# Designing a minibinder for ribosomal RNA large subunit methyltransferase H

The target is ribosomal RNA large subunit methyltransferase H from the Patescibacteria group.

Target sequence: MNITIISVGKFKESYWREAAAEYEKRLGPYIKLTIHELIEESFGKDDPAEITKAKEAEKILKHIPDRSFVIALDEHGTEFSSVGFSEFLDKKTADGTHVVFVIGGPRGLHAAILERADATISFSQLTFPHQMMRVFLLEQLYRAITIMHGKSYHY

Starting binder sequence: HDEDELSAEERAELAALRRLSRRIRRRRRSGDRSREARADRAEFSRRFERLFDSGSLAAALAALRLFLELLRPGDGAARLYAILRRALERDHQ

The predicted pose of the binder on its target:
């Protein structure tokens, strides 16, 4: 199972990096996980949010592998239960399709990314702190994997 | 006890965060998707970040618990808390 996470911005604090590293370790036996941290575009006080988002979108699009299923994380996306997300992910990866998750910067994702995305999902109506969203996604991936693994042992 | 290590200022900030949490849950139960509902969630996130990033360990953990109470059942709150708590404890010595 090949999964890529494209995330705008770097972790500012070591505890975010340490938490993410713990999930990567736990996921390692089950998935090939690649994480691209893109540099966050700086905001000039005169720069419109759409210019910043468009520059971020250009970088994101360059990092999307060919023939991948792209999932954008957005507050208006489809909500899943843990079982529903596990079934969705299992179905999309069953034929070896590369799945890509995209997490935008503090201002969100440009429309170009939402248009490219094959699916748009939301894990909560709550606005997550930007850095926590990547860690939360890793938790949701791990839950989905453990559900898949548990189903394999329960006939 | 973690609460015994909180300053008066931190207790006040956590009380404000707890009041926002209650209001967010009420709006969610009623299906309120207004601008005010979005503003409450944004304010919670802003106050959470300030307290989580700049507070004492006790304040950061208390803020984290309040945030995770807003997650749906089955969203992995317990594991996420355990992993983040360990990382925070190492950061604070």

Every structure and effect described here is computed by prediction, not measured.

## Phe48 to Ile, Asp75 to Trp, Leu88 to Ile

Is this design a poorer binder than its parent, the starting sequence? No, it is predicted to be equivalent, and the parent stays. Ile48 gives up packing on target Pro129, while Ile88 still meets target Tyr15. Trp75 trades a backbone hydrogen bond to target Gln140 for packing against target Arg143, so gains and losses may cancel.

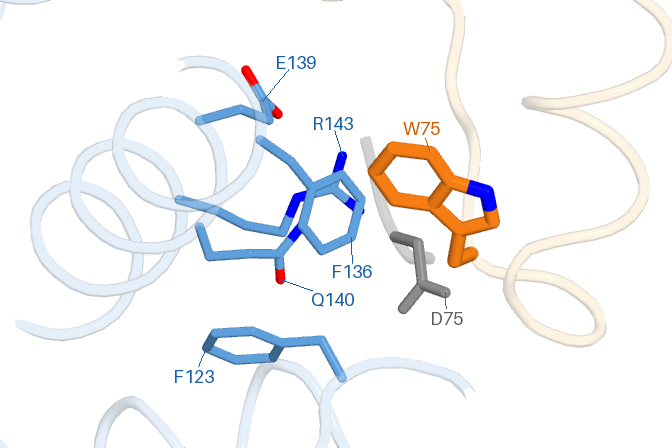
Asp75 to Trp near target Phe136, Gln140 and Arg143, with the old side chain gray, the new one orange and target residues blue. Only one of the repeated predictions is pictured each time, with dashes for its possible hydrogen bonds; the text follows the consensus of the predictions, so the two can differ.

## Glu49 to Gln, Leu71 to Phe, Ile83 to Tyr

If the parent sequence acquires these changes, which way does predicted binding move? Downward. Gln49 still rests on target Pro129, Phe71 additionally reaches target Phe123 and Ser124, and Tyr83 hydrogen-bonds to target Arg26. However, the binder shifts, perhaps to fit the larger rings, and its Phe48 and Phe67 leave target Pro129.

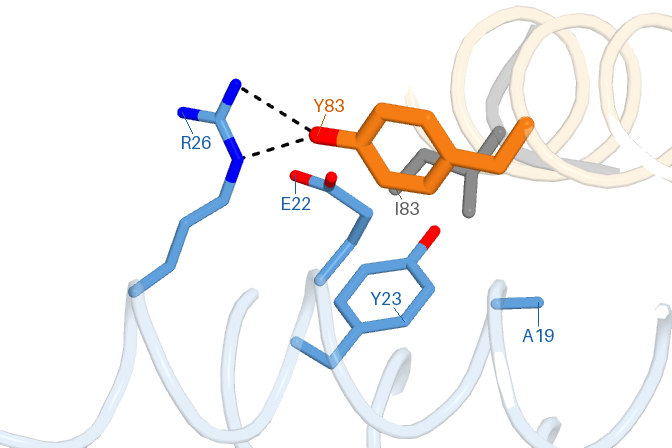
Ile83 to Tyr beside target Ala19, Glu22, Tyr23 and Arg26.

## Gly74 to Phe, Asp75 to Met, Leu84 to Tyr

Do these changes reduce predicted affinity? Yes, sharply. Tyr84 adds contact with target Val135, but positions 74 and 75 lose their backbone hydrogen bonds to target Ser82, Arg143 and Gln140. Hydrophobic bulk may be a poor substitute for those bonds at the start of helix 4.

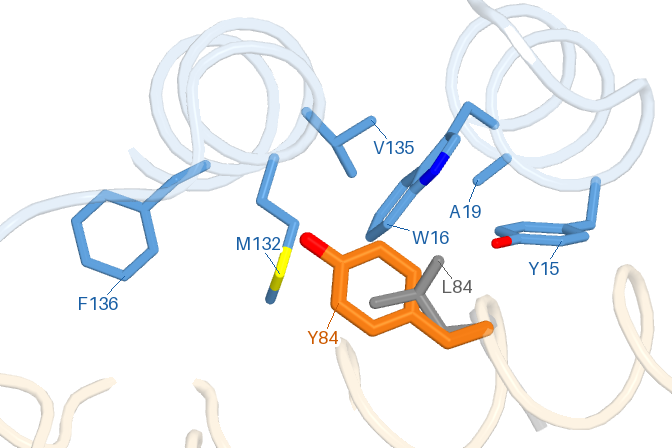
Leu84 to Tyr among target Trp16, Ala19 and Val135.

## Leu70 to Ile, Asp75 to Tyr, Ile83 to Tyr

Is this design predicted to strengthen or weaken binding? To weaken it. Ile70 keeps contact with target Leu126, Tyr75 adds hydrogen bonds to the target backbone at Phe80 and Phe123, and Tyr83 bonds to target Arg26. Binder Arg79 and Arg90 lose some packing, but the contacts do not clearly explain the decline.

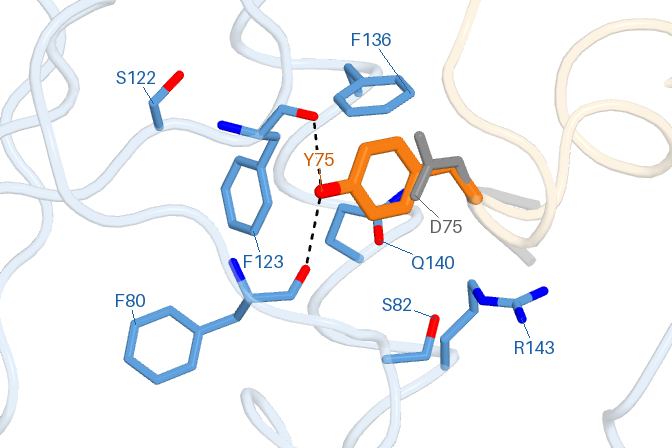
Asp75 to Tyr near target Phe80, Phe123, Phe136 and Gln140.

## Ser45 to Tyr, Asp53 to Leu, Ala87 to Met

Is this a poorer binder than the parent sequence? Yes, according to the prediction. Tyr45 gains target Pro129 and Met87 gains target Ala19, but Leu53 cannot keep aspartate's hydrogen bond to target Tyr15. The binder moves and its Phe48, Phe52 and Phe67 each lose packing, which may outweigh the additions.

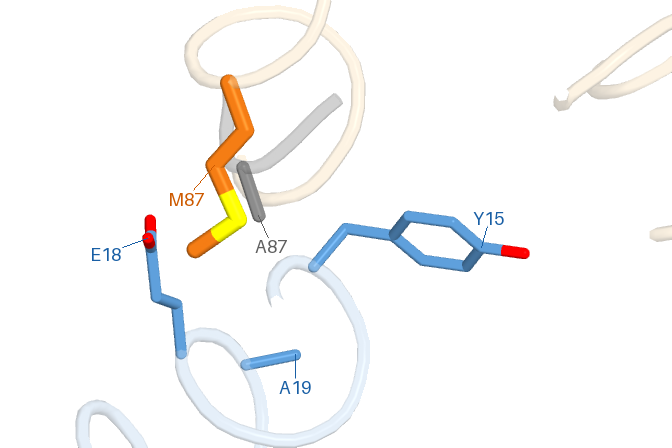
Ala87 to Met beside target Tyr15, Glu18 and Ala19.

## Arg28 to Glu, Ala60 to Gly, Pro73 to Asp

Suppose the parent sequence takes these changes: where does binding go? Upward, the prediction says, and this design becomes the parent sequence. Pro73, in the loop before helix 4, has no lasting target contact, whereas Asp73 forms a salt bridge with target Arg143.

Binder Gly74 loses its backbone bonds to target Ser82 and Arg143, while binder Ser45 gains a hydrogen bond to the backbone of target Thr127. Neither Glu28 nor Gly60 holds a target contact, so the new charge pair is a plausible explanation, though it is not tested alone.

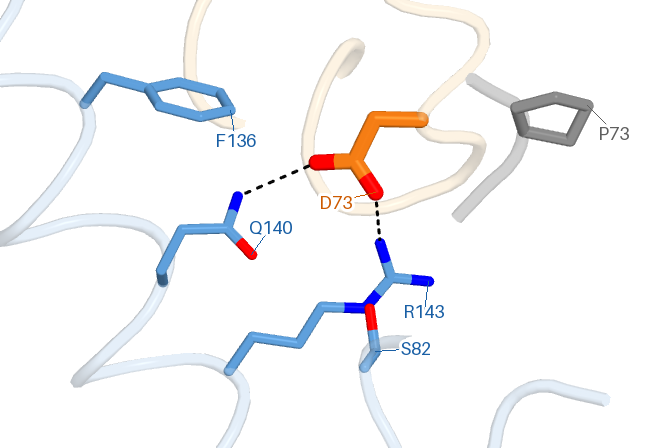
Pro73 to Asp near target Ser82, Gln140 and Arg143.

## Arg79 to Lys, Ile83 to Val, Asp91 to Gly

Does this trio lower the expected affinity? Yes, greatly. Lys79 keeps the positive charge but loses arginine's salt bridge to target Glu139 and its packing on target Tyr142, suggesting that reach and shape matter. Val83 retains isoleucine's partners, while Gly91 lets go of target Ser14 and Tyr15.

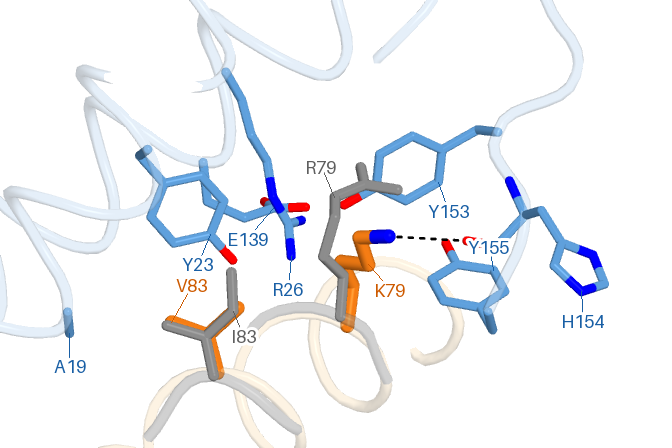
Arg79 to Lys and Ile83 to Val near target Ala19, Tyr23 and Glu139.

## Asp53 to Tyr, Leu71 to Trp, Leu88 to Phe

Should we expect stronger or weaker binding from these aromatics? Weaker binding is predicted. Trp71 keeps target Phe136 but exchanges the target's hydrophobic Leu126 and Phe128 for its polar Glu139 and Gln140, possibly a poorer match. Position 53 moves its hydrogen bond from target Tyr15 to Trp16, and Phe88 stays against target Tyr15.

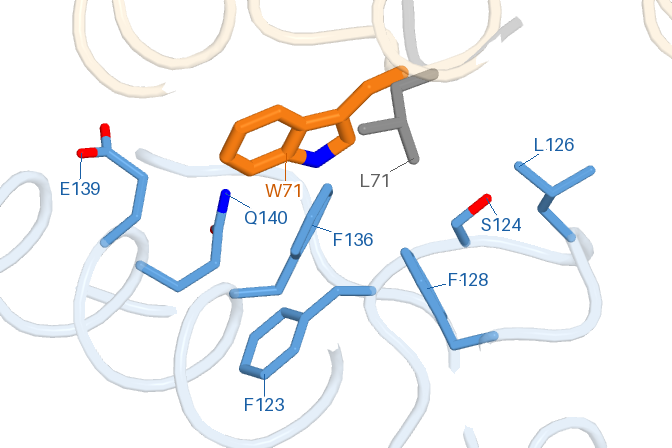
Leu71 to Trp among target Leu126, Phe128, Phe136 and Gln140.

## Phe67 to Glu, Leu68 to Lys, Ile83 to Val

Is this design a poorer binder than the parent sequence? Yes, it is predicted to be far poorer. From helix 3, Phe67 spans target Leu126, Phe128, Pro129 and Met132. Glu67 reaches only the methionine, and its charge probably suits this greasy patch badly. Lys68 makes no lasting contact, and Val83 keeps the same partners.

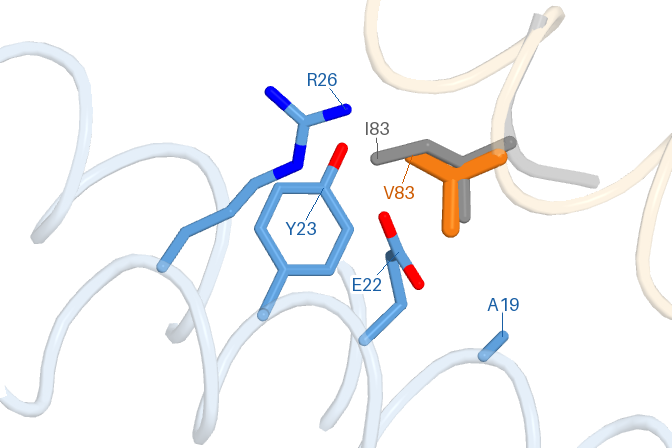
Ile83 to Val beside target Ala19, Glu22 and Tyr23.

## Phe52 to Tyr, Leu64 to Phe, Leu88 to Met

Were the parent sequence to gain these changes, how would predicted binding move? Steeply downward. Tyr52 adds hydrogen bonds to target Tyr15 and Trp16, Phe64 settles against target Trp16 and Met132, and Met88 keeps target Tyr15. Yet binder Arg41, Phe48 and Glu49 each lose a contact, so the added bulk may disturb helix 2.

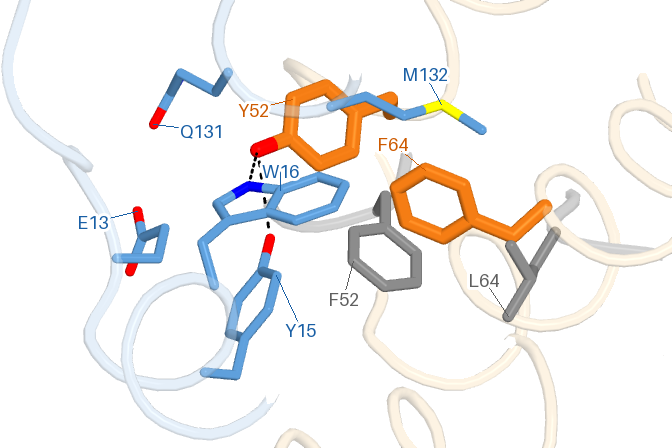
Phe52 to Tyr and Leu64 to Phe near target Tyr15, Trp16 and Met132.

## Phe67 to Leu, Asp73 to Pro, Asp91 to Ala

Do these changes cost the binder affinity? Yes, modelled affinity falls. Leu67 remains hydrophobic but misses target Leu126 and Pro129, and Pro73 removes the salt bridge to target Arg143. Ala91 only grazes target Ser14 and Tyr15. Any of these losses could contribute.

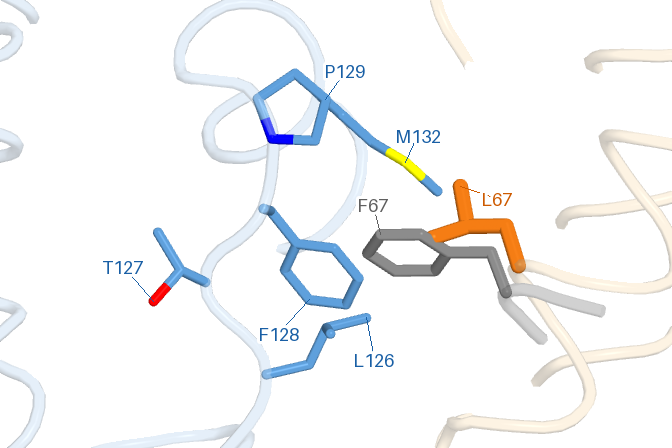
Phe67 to Leu beside target Leu126, Phe128, Pro129 and Met132.

## Asp75 to Gln, Gly76 to Phe, Leu88 to Met

Is this combination predicted to tighten or loosen binding? To loosen it. Gln75 drops the hydrogen bond that Asp75 makes to target His154 in the current parent, and Phe76 finds no steady partner to compensate. Met88 still lies against target Tyr15, but binder Asp53 loses its bond to that tyrosine.

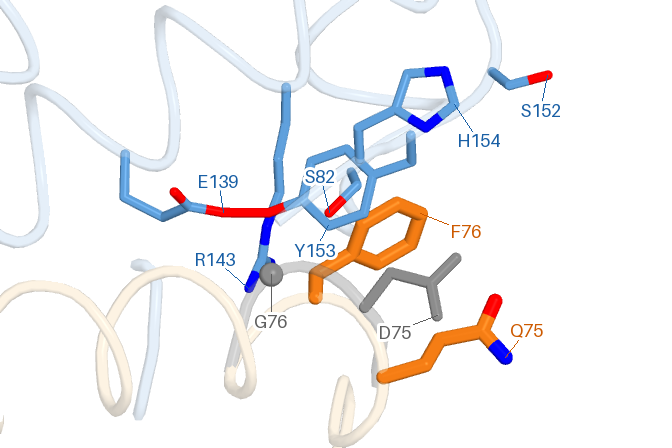
Asp75 to Gln and Gly76 to Phe near target Glu139, Arg143, Tyr153 and His154.

## Ser45 to Ile, Asp73 to Glu, Asp91 to Ser

Does this design bind more poorly than the parent sequence? Yes, much more poorly in the prediction. Ile45 lacks the hydroxyl to bond with target Thr127, Glu73 loses the bridge to target Arg143, and Ser91 leaves target Ser14 and Tyr15. The whole binder also shifts, so glutamate's extra length cannot be singled out.

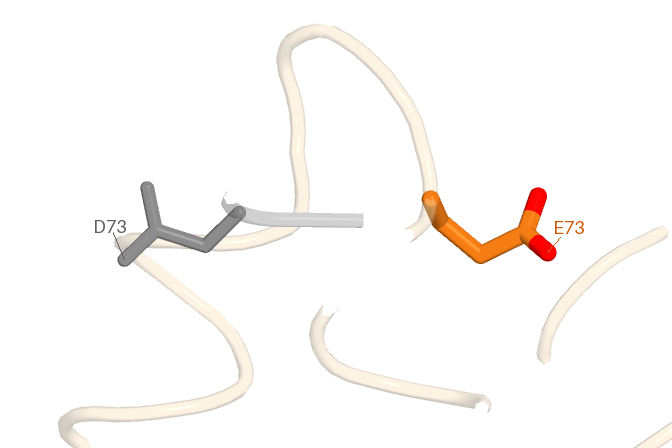
Asp73 to Glu, with the old binder overlaid on the new pose and no target residue near enough to draw.

## Arg41 to Tyr, Phe67 to Met, Arg90 to Ser

If these changes enter the parent sequence, where does computed binding head? Far downward. Tyr41 replaces a hydrogen bond to the backbone of target Gln125 with packing. Flexible Met67 misses target Pro129, which a flat ring may cover better. Ser90, like the arginine before it, only brushes target Glu18.

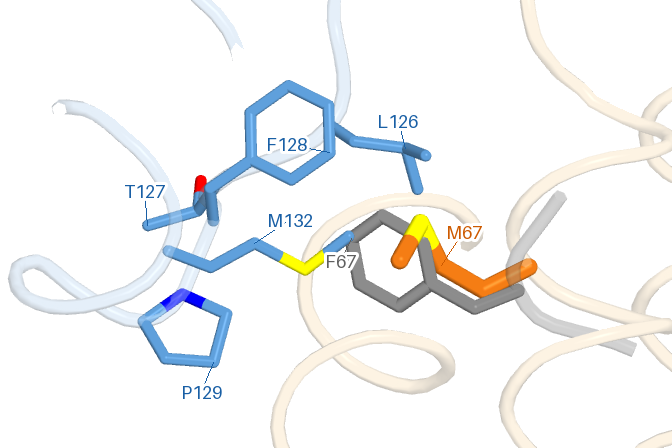
Phe67 to Met beside target Leu126, Phe128, Pro129 and Met132.

## Ile24 to Leu, Arg79 to Lys, Ile83 to Tyr

Does this set reduce predicted affinity? Yes, by a wide margin. Lys79 rests on target Tyr153 instead of engaging target Glu139 and Tyr142. Tyr83 bonds to target Arg26 but leaves target Ala19, and Leu24 hardly reaches target Leu126. The missing salt bridge is again a suspect.

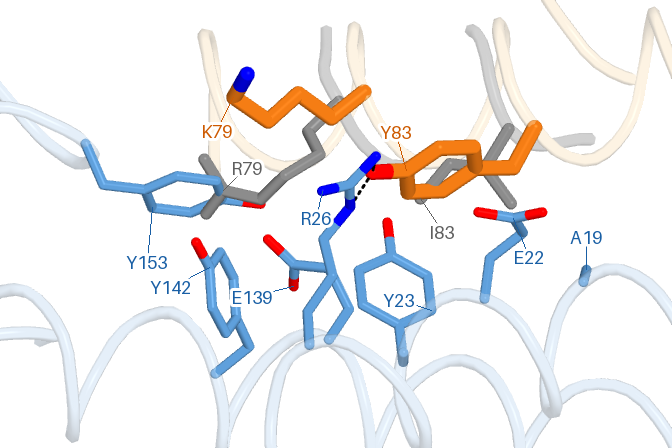
Arg79 to Lys and Ile83 to Tyr near target Arg26, Glu139, Tyr142 and Tyr153.

## Glu49 to Asp, Arg79 to Phe, Asp91 to Ser

Is binding predicted to strengthen or weaken here? To weaken severely. The binder shifts and all three positions lose their steady contacts. The shorter Asp49 misses target Pro129, uncharged Phe79 cannot form a salt bridge with target Glu139, and Ser91 releases target Ser14 and Tyr15.

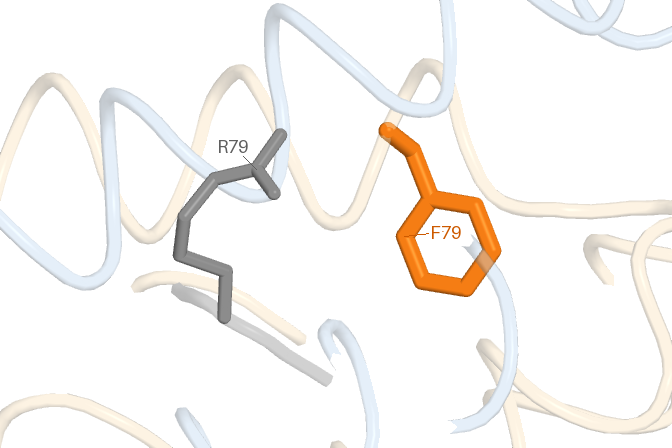
Arg79 to Phe, with the old binder overlaid on the new pose and no target residue near enough to draw.

## Leu71 to Ile, Gly76 to Ser, Asp91 to Ala

Is this design a poorer binder than the parent sequence? No, it is predicted to be better, and its changes are kept. Where Gly76 only skims the target, Ser76 packs against target Glu139 and hydrogen-bonds to it, a natural pairing of hydroxyl and carboxylate. Binder Arg33 gains a salt bridge with target Glu79, and binder Asp73 a hydrogen bond to target Ser82.

These polar gains may outweigh the losses, as Ile71 retains only target Phe136 and Ala91 gives up the bond to target Ser14. No single change can claim the credit.

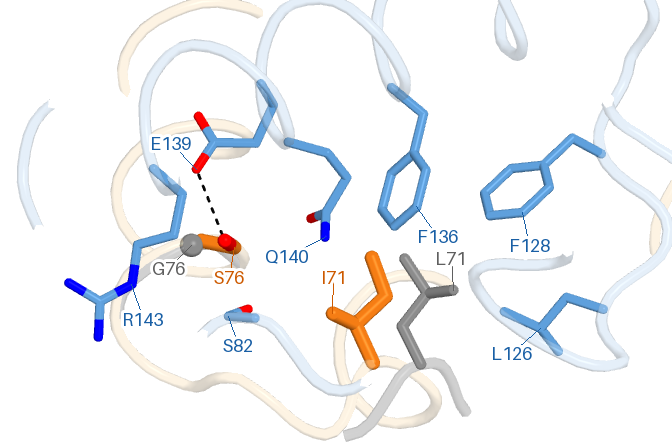
Leu71 to Ile and Gly76 to Ser near target Phe128, Phe136, Glu139 and Arg143.

## What this target wants from a binder

The best design overall carries Arg28 to Glu, Ala60 to Gly, Leu71 to Ile, Pro73 to Asp, Gly76 to Ser and Asp91 to Ala.

Final sequence: HDEDELSAEERAELAALRRLSRRIRRRERSGDRSREARADRAEFSRRFERLFDSGSLAAGLAALRLFLELIRDGDSAARLYAILRRALERAHQ

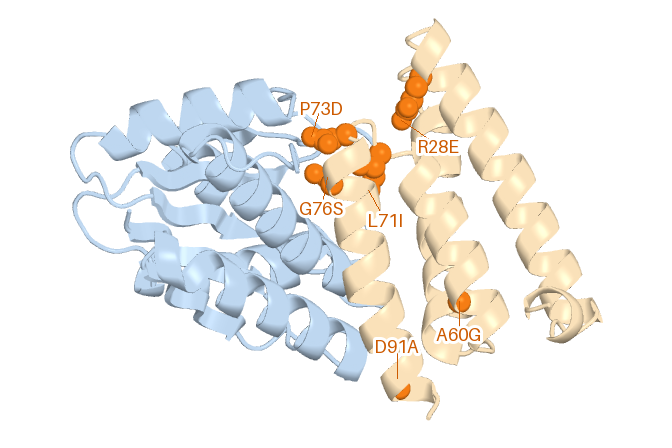
The final complex, with the target pale blue, the binder pale orange and side chains that differ from the start as orange spheres.

The predictions favor a hydrophobic core of well-fitted side chains. Binder Phe67 covers target Leu126, Phe128, Pro129 and Met132, and every design replacing it fares worse. Binder Phe48 meets target Pro129, and binder Phe52 meets target Tyr15 and Trp16. The binder's aliphatic Leu80, Ile83, Leu84 and Leu88 line the target helix from Tyr15 to Tyr23.

Beside that core, they favor specific polar partners: a short acid at binder position 73 for target Arg143, serine at 76 and arginine at 79 for target Glu139, and serine at 45 for the backbone of target Thr127. The acid at binder position 91 appears dispensable.

They disfavor designs that replace binder Arg79 or Ile83, put a charge at 67, or add bulky rings at 64, 71, 74 or 76, even when new contacts appear. Because the changes come in groups, each of these preferences remains an inference.